User: The target is the TIR domain of human Toll-like receptor 6.

Target sequence: LQFHAFISYSEHDSAWVKSELVPYLEKEDIQICLHERNFVPGKSIVENIINCIEKSYKSIFVLSPNFVQSEWCHYELYFAHHNLFHEGSNNLILILLEPIPQNSIPNKYHKLKALMTQRTYLQWPKEKSKRGLFWANIRAAF

Starting antibody Fv, numbered sequentially along each chain: VH: QVQLVQSGAEVKKPGASVKVSCKAFGYDFTDYSIHWVRQAPGQGLEWVGWINPYKGETNYAQKFQGRVTMTRDTSISTAYMELSRLRSDDTAVYYCARGRVMFRYFDIWGQGTMVTVSS VL: DIQMTQSPSSVSASVGDRVTIACRASESILIFLNWYQQRPGKAPQLLIYAADILQSGVPSRFSGSGSGTDFTLTINSLQPEDFATYYCQQSQSGLQTFGGGTKLEIK

Structure prediction before any mutation:
């Protein structure tokens, strides 16, 4: 595998991703795939997504209201056409960066609702004393 | 405020080259692609190509292969498009536009640069 | 290259009308179809991405639909500022392509 983690996130959450998540993973020698770094210009969107997920040991989704609003439409289609994150697989890490109100999720996002209902996710803690455990749980997945 | 600001209008003779600049403000320049789209007078939009500022990788529409070069200077958050061996049918407004690298829709556009090619 | 065909090339309509503009791709682009509005003398502006998601700040009278090869943009209850040229653009392939445009004129 070329990467340990593919990271999908909303641009509106990039401050947290770039200041917290990416520095932690790189300090731990976890090789990461980011769309701005690793997408191949001549390939289609679907080819790039499949390649990044398939070349990565884990895929990290940074969930937030921003991610649902701006990003999930692309992954809802992806899950409909490709079954790489089948039920019960352990190659998917869900980080809940901010709470997502249930009524903010469009009804057509069936796969998102299923993932949030059926999968355990790691909540970014507001309390600084709990952040060590958060990072330990992230590290343990690798 | 997120915006793209382009260099001023150019008048060129056939056979010359033109280099248009596009300076980004208000966001991390290397997190988004820059696309170049042109529009001849009274005509539609035509995609010229794009650059990913992170590594400087490019992809060009086939009709511009060999005549266009897209570059960037990340220290000043500026992208460039150079078009060589100009002909009269290259007369157009040239836009730069910011795109999502993954999903390639263009959410911020520059004001456009008129390039006129006449003898 | 993926060819994008818009129809009609122009349409005349009155304020308050409902208008539908079509865009057809030469091969499947899944949902990766975007719509832009261009007012005379201005740069284009993004209206809709991923076939049916409205860009922030776009009025709800605009809507998009479709997947695969056939897509539509609908404008409900036209306003004076909606008289412009509309372009579709596929973003699926590594070579981006626009439709030929649809000019929406006041009747």

Model: All structures and effects here come from comparing computed models, not from measurements.

User: What does heavy E57->G + M102->S + F103->H do?

Model: Heavy E57 rests on target P41, while in CDR-H3, M102 lies against target H35, F39 and I49, and F103 against I45 and H74. The design is predicted to bind about as well, so the starting antibody remains the template. The histidine hydrogen-bonds to target E71, H74 and the S70 backbone, but serine loses I49 and glycine only grazes P41. Gains and losses may cancel.

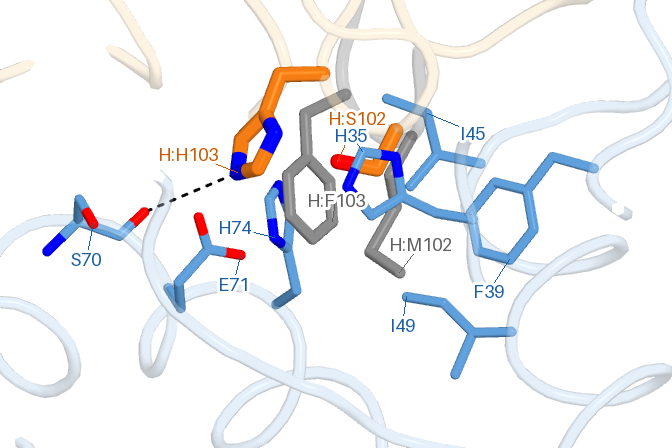
Heavy M102->S + F103->H near target H35, F39, E71 and H74, with old side chains gray, new ones orange and target residues blue. These views use one predicted model apiece and draw its polar contacts as dashes; the discussion ignores those that don't recur across predictions.

User: And heavy N52->L with light F32->Y + Q92->D?

Model: Heavy N52 hydrogen-bonds to the target's E36 backbone, light F32 touches target I45 and H74, and light Q92 pairs backbones with I45. The modelled interface improves slightly, making this the template. Leucine settles on target P41, aspartate keeps the backbone bond, and tyrosine adds hydrogen bonds to H74 and Y78. Its hydroxyl plausibly helps, though no substitution is isolated.

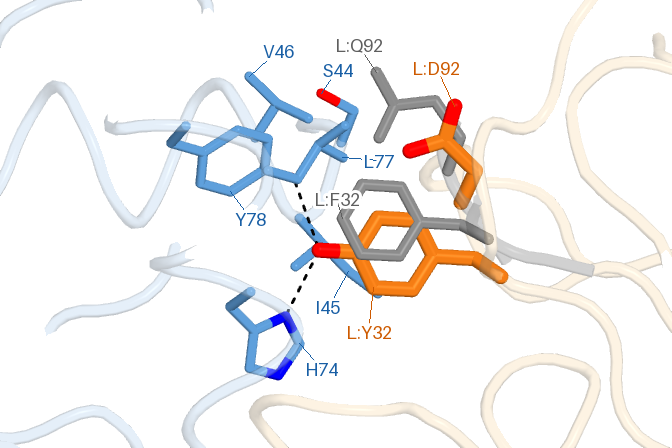
Light F32->Y + Q92->D beside target I45, H74 and Y78.

User: What about heavy L52->W with light Y32->F + Q96->L?

Model: Heavy L52 touches target P41, light Y32 bonds to target H74 and Y78, and light Q96 has no steady contact. This design is predicted to bind far worse, and it cannot be placed reliably on the target. Tryptophan's bulk or the missing hydroxyl could be responsible.

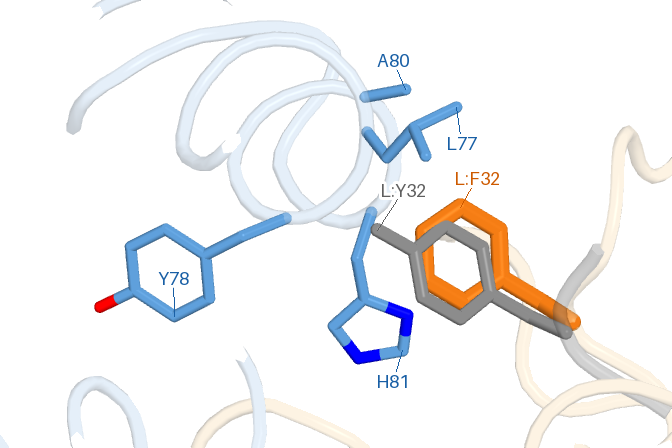
Light Y32->F near target L77, Y78 and H81, with the old binder laid onto the new pose.

User: How does heavy R104->V with light I31->V fare?

Model: Heavy R104 bonds to the target's K43 backbone and leans on I45; light I31 touches target C73. The pair is expected to reduce affinity sharply. No dependable binding mode emerges. Valine lacks arginine's reach and side-chain hydrogen-bond donors, which may matter, but the light substitution could contribute too.

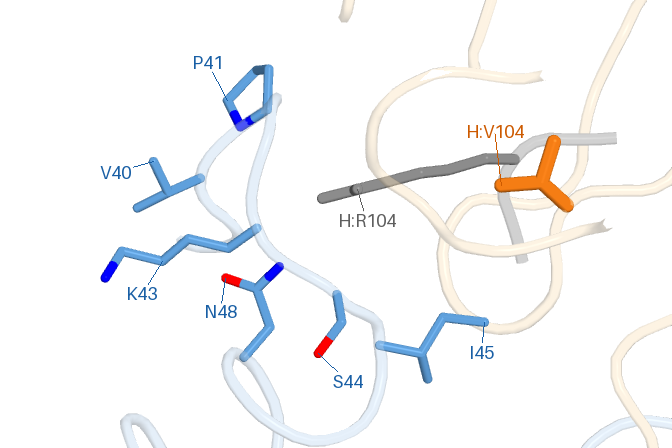
Heavy R104->V near target V40, K43 and I45.

User: What happens with heavy Y32->S + F103->H?

Model: Heavy Y32, in CDR-H1, touches and hydrogen-bonds to target E11, and heavy F103 sits against target S70, E71, C73 and H74. The design is predicted to bind better and becomes the template. Serine lets go of E11, while histidine bonds to E71, H74 and the S70 backbone. A polar ring probably suits these polar partners better than phenylalanine does.

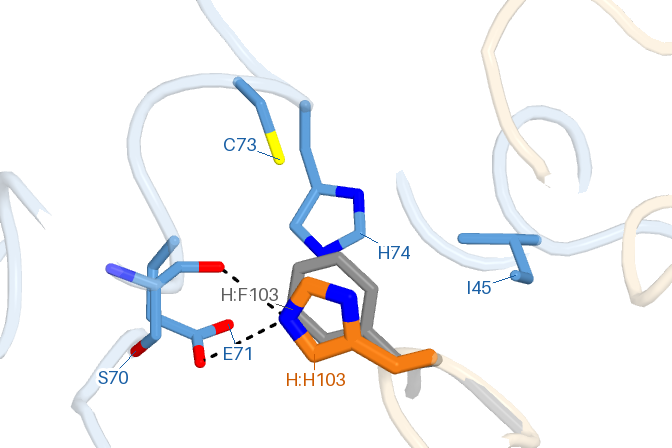
Heavy F103->H among target S70, E71, C73 and H74.

User: And heavy K55->H + H103->Q?

Model: Heavy K55 bonds to the target's R37 backbone, and heavy H103 to target S70, E71 and H74. Here the modelled interface deteriorates. Both replacements keep those bonds, so their own contacts do not explain it. Nearby, heavy M102 loses its contact with target H35 and its backbone bond to H74, suggesting a small loop shift.

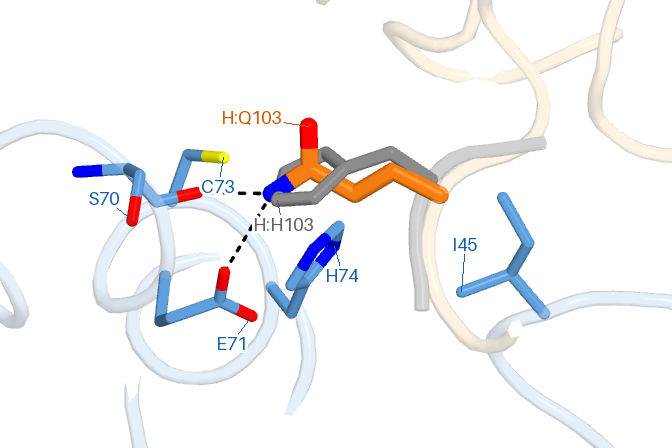
Heavy H103->Q beside target S70, E71 and H74.

User: What does heavy M102->S + D107->N give?

Model: Heavy M102 touches target H35, F39, I49 and H74, and heavy D107 sits near the like-charged target E11. The pair is predicted to be harmless, without a gain, so the template stays. Serine bonds to target E71 and asparagine to E11, but heavy H103 loses its E71 bond. Lost methionine packing may offset the relief from repulsion.

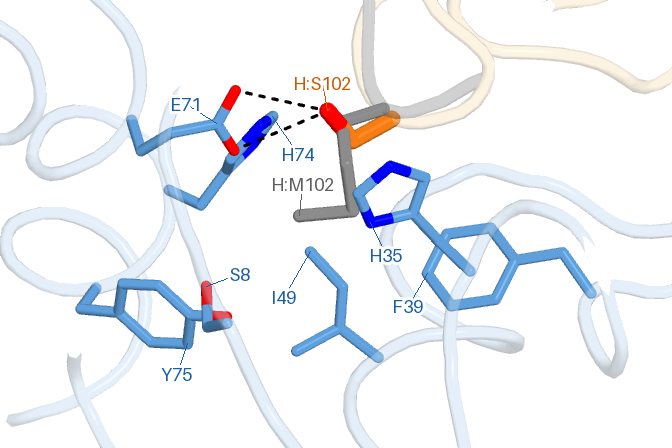
Heavy M102->S near target H35, F39, I49 and E71.

User: How about heavy N59->K with light A50->I + D52->W?

Model: Heavy N59 lies on target P41 and G42. In CDR-L2, light A50 grazes target C73 and light D52 forms a salt bridge with target K108. The combination is predicted to be very harmful. Lysine keeps the same partners and isoleucine meets C73, but tryptophan hardly reaches K108. Losing the charge pair while adding bulk is a possible cause.

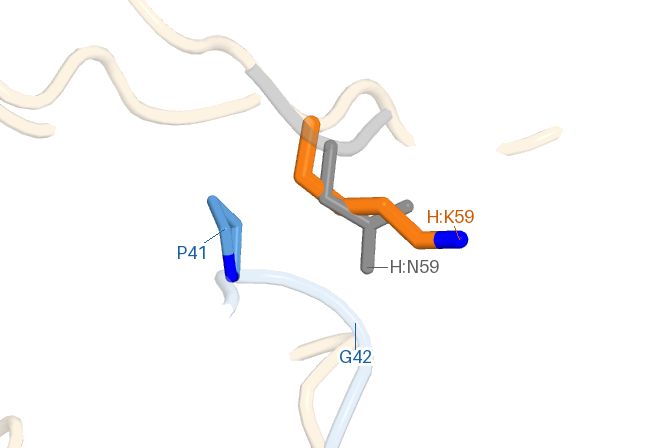
Heavy N59->K beside target P41 and G42.

User: What about heavy S32->Y + M102->S + D107->N?

Model: Heavy S32 has no steady partner, heavy M102 lies among target H35, F39, I49 and H74, and heavy D107 is near target E11. These substitutions are expected to enhance affinity, and all three enter the template. Serine retains H35 and the backbone bond to H74, while heavy R100 trades its salt bridge from target E11 to E71 and bonds to the Y9 backbone. The other two substitutions were neutral without tyrosine, so it appears helpful in this setting, although, like the asparagine, it only brushes E11.

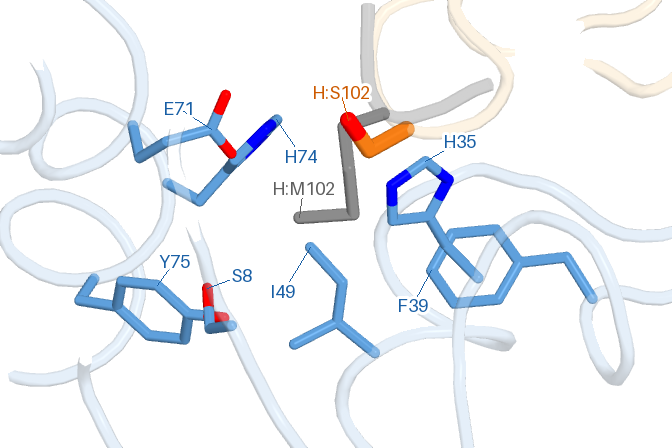
Heavy M102->S among target H35, F39, E71 and H74.

User: And heavy F106->M with light L33->V?

Model: Neither residue contacts the target steadily. The design is predicted to bind slightly better and takes over as the template. The new side chains have no steady contact either, but heavy Y32 now rests on target E11 and heavy W50 bonds to the target's P41 backbone. The effect is probably indirect, through how the loops sit.

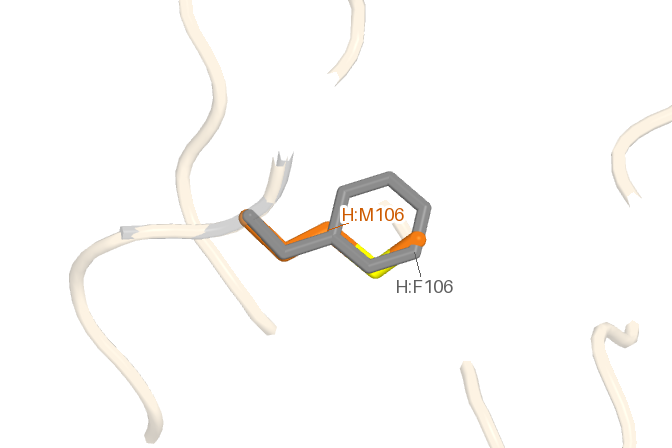
Heavy F106->M, with no target residue close enough to draw.

User: What comes of heavy R100->N + H103->F with light D92->V?

Model: Heavy R100 engages target Y9, E11 and E71, heavy H103 meets target S70 and H74, and light D92 pairs backbones with target I45. The modelled interface deteriorates severely, leaving no trustworthy pose. Removing both a positive charge and a polar ring near E71 may undo the fit of CDR-H3.

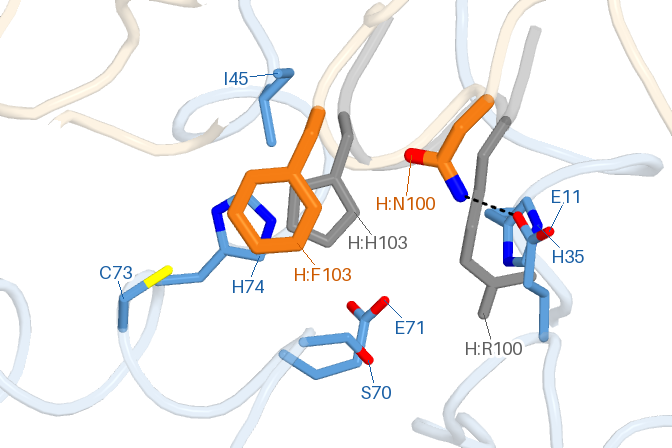
Heavy R100->N + H103->F near target E11, S70, E71 and H74.

User: How does heavy N59->W + V101->H do?

Model: Heavy N59 touches target P41 and G42, and heavy V101 touches target H35, E36 and F39. Predicted binding is essentially unchanged, and the template is kept. Tryptophan covers the same pair, while histidine keeps H35 and E36. Both sites seem to have room for a ring without needing one.

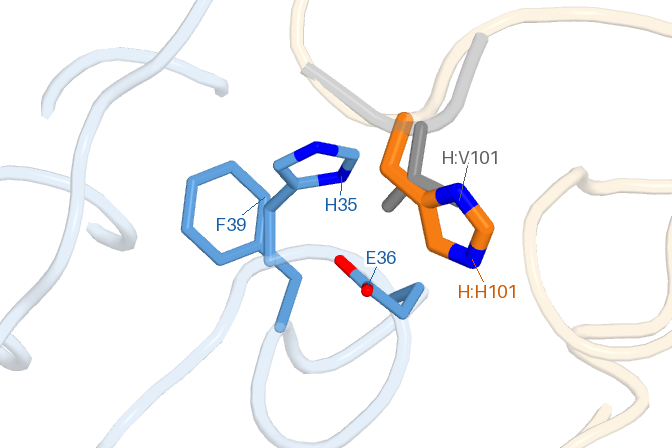
Heavy V101->H beside target H35, E36 and F39.

User: And heavy W50->Y + V101->H with light Y32->T?

Model: Heavy W50 holds target P41, heavy V101 touches target H35, E36 and F39, and light Y32 lies against target I45, H74 and Y78. This design is predicted to bind far worse, with its placement uncertain. Since the histidine was tolerated in the previous design, suspicion falls on the other two, perhaps especially the loss of the light-chain ring.

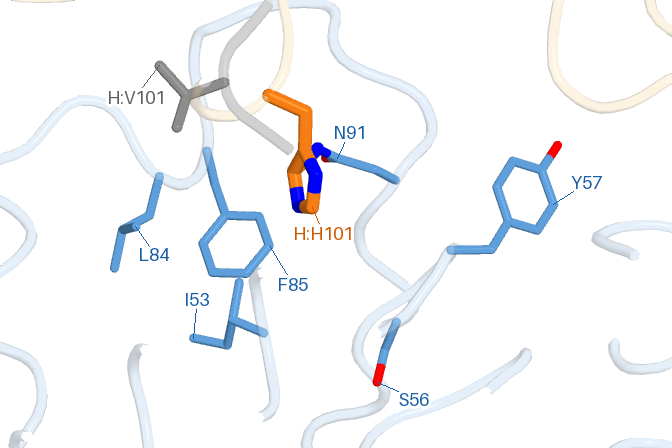
Heavy V101->H near target I53, Y57 and F85, with the old binder laid onto the new pose.

User: What does heavy N59->A with light Y49->Q do?

Model: Heavy N59 rests on target P41 and G42, while light Y49, in the framework, skims target S70. The substitutions are predicted to be harmless but are not carried forward. Alanine still touches P41 and glutamine still skims S70, so neither original side chain looks essential.

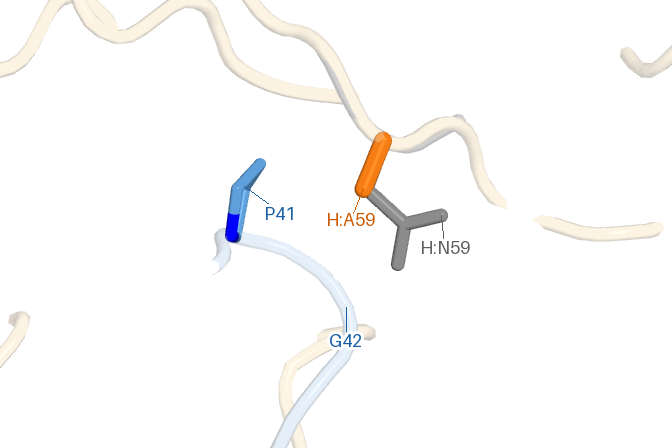
Heavy N59->A next to target P41 and G42.

User: What about heavy V101->T + S102->H?

Model: Heavy V101 contacts target H35, E36 and F39; heavy S102 touches target H35 and bonds to E71 and, through its backbone, H74. The pair is expected to reduce affinity slightly. Histidine bonds to H35 and E71 and packs more widely, while threonine loses E36. A polar group against F39, or crowding, might outweigh the added contacts.

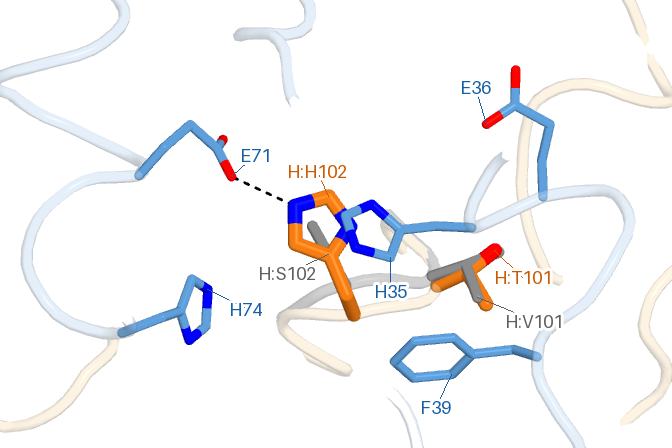
Heavy V101->T + S102->H near target H35, E36, F39 and E71.

User: How about heavy W50->I with light S91->Y + G94->I?

Model: Heavy W50 covers target P41 and bonds to its backbone. In CDR-L3, light S91 and G94 only brush the target stretch from P41 to I45. The modelled interface holds level, and the template stands. Heavy I50 nearly loses P41, but light Y91 meets target I45 and light I94 meets target G42 and K43, possibly compensating.

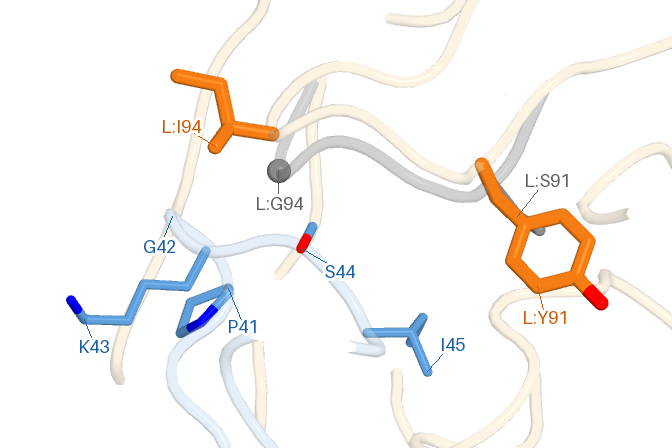
Light S91->Y + G94->I along target G42, K43 and I45.

User: And heavy W50->F + S102->I with light G94->Y?

Model: Heavy W50 bonds to target P41, heavy S102 bonds to target E71 and H74, and light G94 skims target P41 through S44. Affinity is expected to stay about the same, so the template does too. Phenylalanine keeps the P41 packing, isoleucine lies against target H35, F39, I49 and H74, and tyrosine reaches G42 and K43. Added packing apparently balances the lost hydrogen bonds.

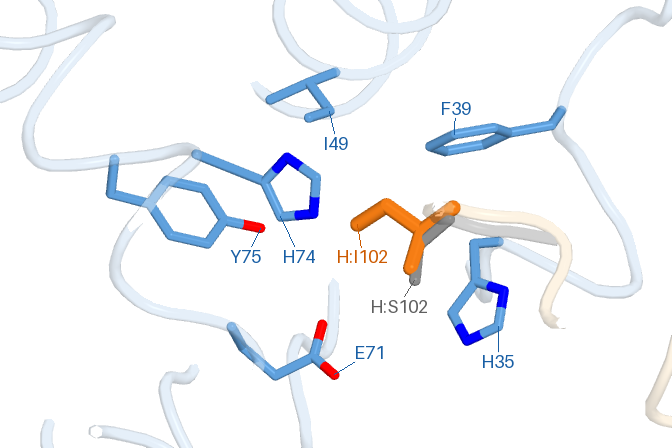
Heavy S102->I among target H35, F39, I49 and H74.

User: What happens with heavy L52->N + S102->R + H103->F?

Model: Heavy L52 touches target P41, heavy S102 meets target H35, E71 and H74, and heavy H103 bonds to the target's S70 backbone. The set is predicted to be very harmful. Asparagine bonds to the target's E36 backbone, and phenylalanine packs without the S70 bond. Arginine pairs with target E71 and bonds to the Y9 backbone, which heavy R100 releases. Competition between the arginines may add to the cost of the two reversions.

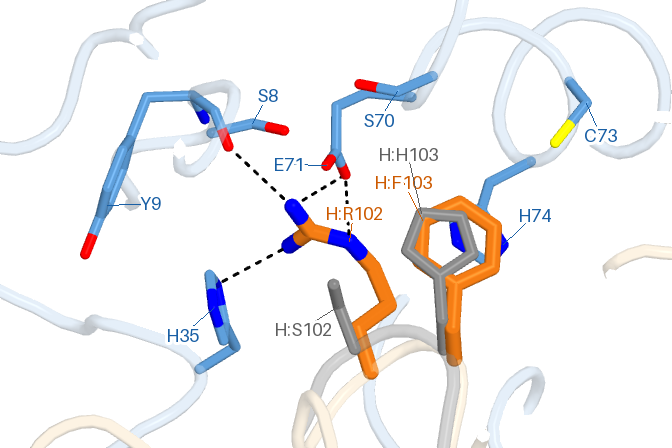
Heavy S102->R + H103->F near target Y9, H35, S70 and E71.

User: Which design is best overall?

Model: It is the template carrying heavy N52->L + M102->S + F103->H + F106->M + D107->N and light F32->Y + L33->V + Q92->D. It is predicted to bind far better than the start, with a confidently modelled interface.

Its sequence: VH: QVQLVQSGAEVKKPGASVKVSCKAFGYDFTDYSIHWVRQAPGQGLEWVGWILPYKGETNYAQKFQGRVTMTRDTSISTAYMELSRLRSDDTAVYYCARGRVSHRYMNIWGQGTMVTVSS VL: DIQMTQSPSSVSASVGDRVTIACRASESILIYVNWYQQRPGKAPQLLIYAADILQSGVPSRFSGSGSGTDFTLTINSLQPEDFATYYCQQSDSGLQTFGGGTKLEIK

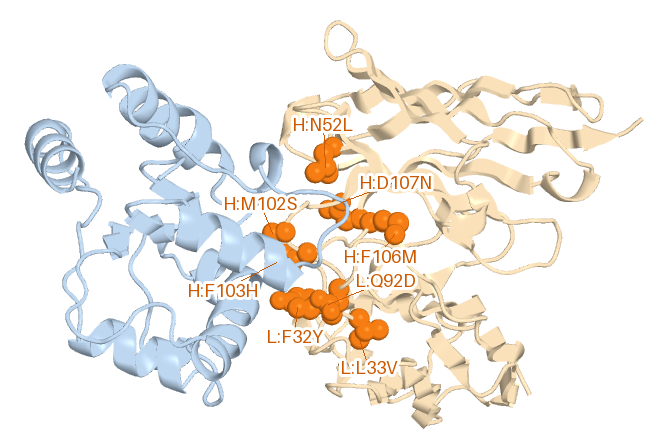
The whole final complex, with the target pale blue, the binder pale orange and side chains that differ from the start as orange spheres.

User: What does this target want from a binder?

Model: The predictions favor a polar CDR-H3 facing target S70, E71 and H74, with arginine at heavy 100 for the salt bridge and histidine at heavy 103 to pack and hydrogen-bond. They also favor keeping heavy R104 at the target's K43 backbone, tyrosine at light 32 against target H74 and Y78, tyrosine at heavy 32 by target E11, nonpolar cover for target P41 from heavy 50 and 52, and an acid at light 52 opposite target K108.

Heavy 59 and 101 appear tolerant, and heavy 102 accepts serine, methionine or isoleucine. The models argue against histidine or arginine at heavy 102, replacing heavy H103, and stripping away the arginines, the light Y32 hydroxyl or the K108 salt bridge. Because the substitutions come in groups, each single-position preference remains an inference.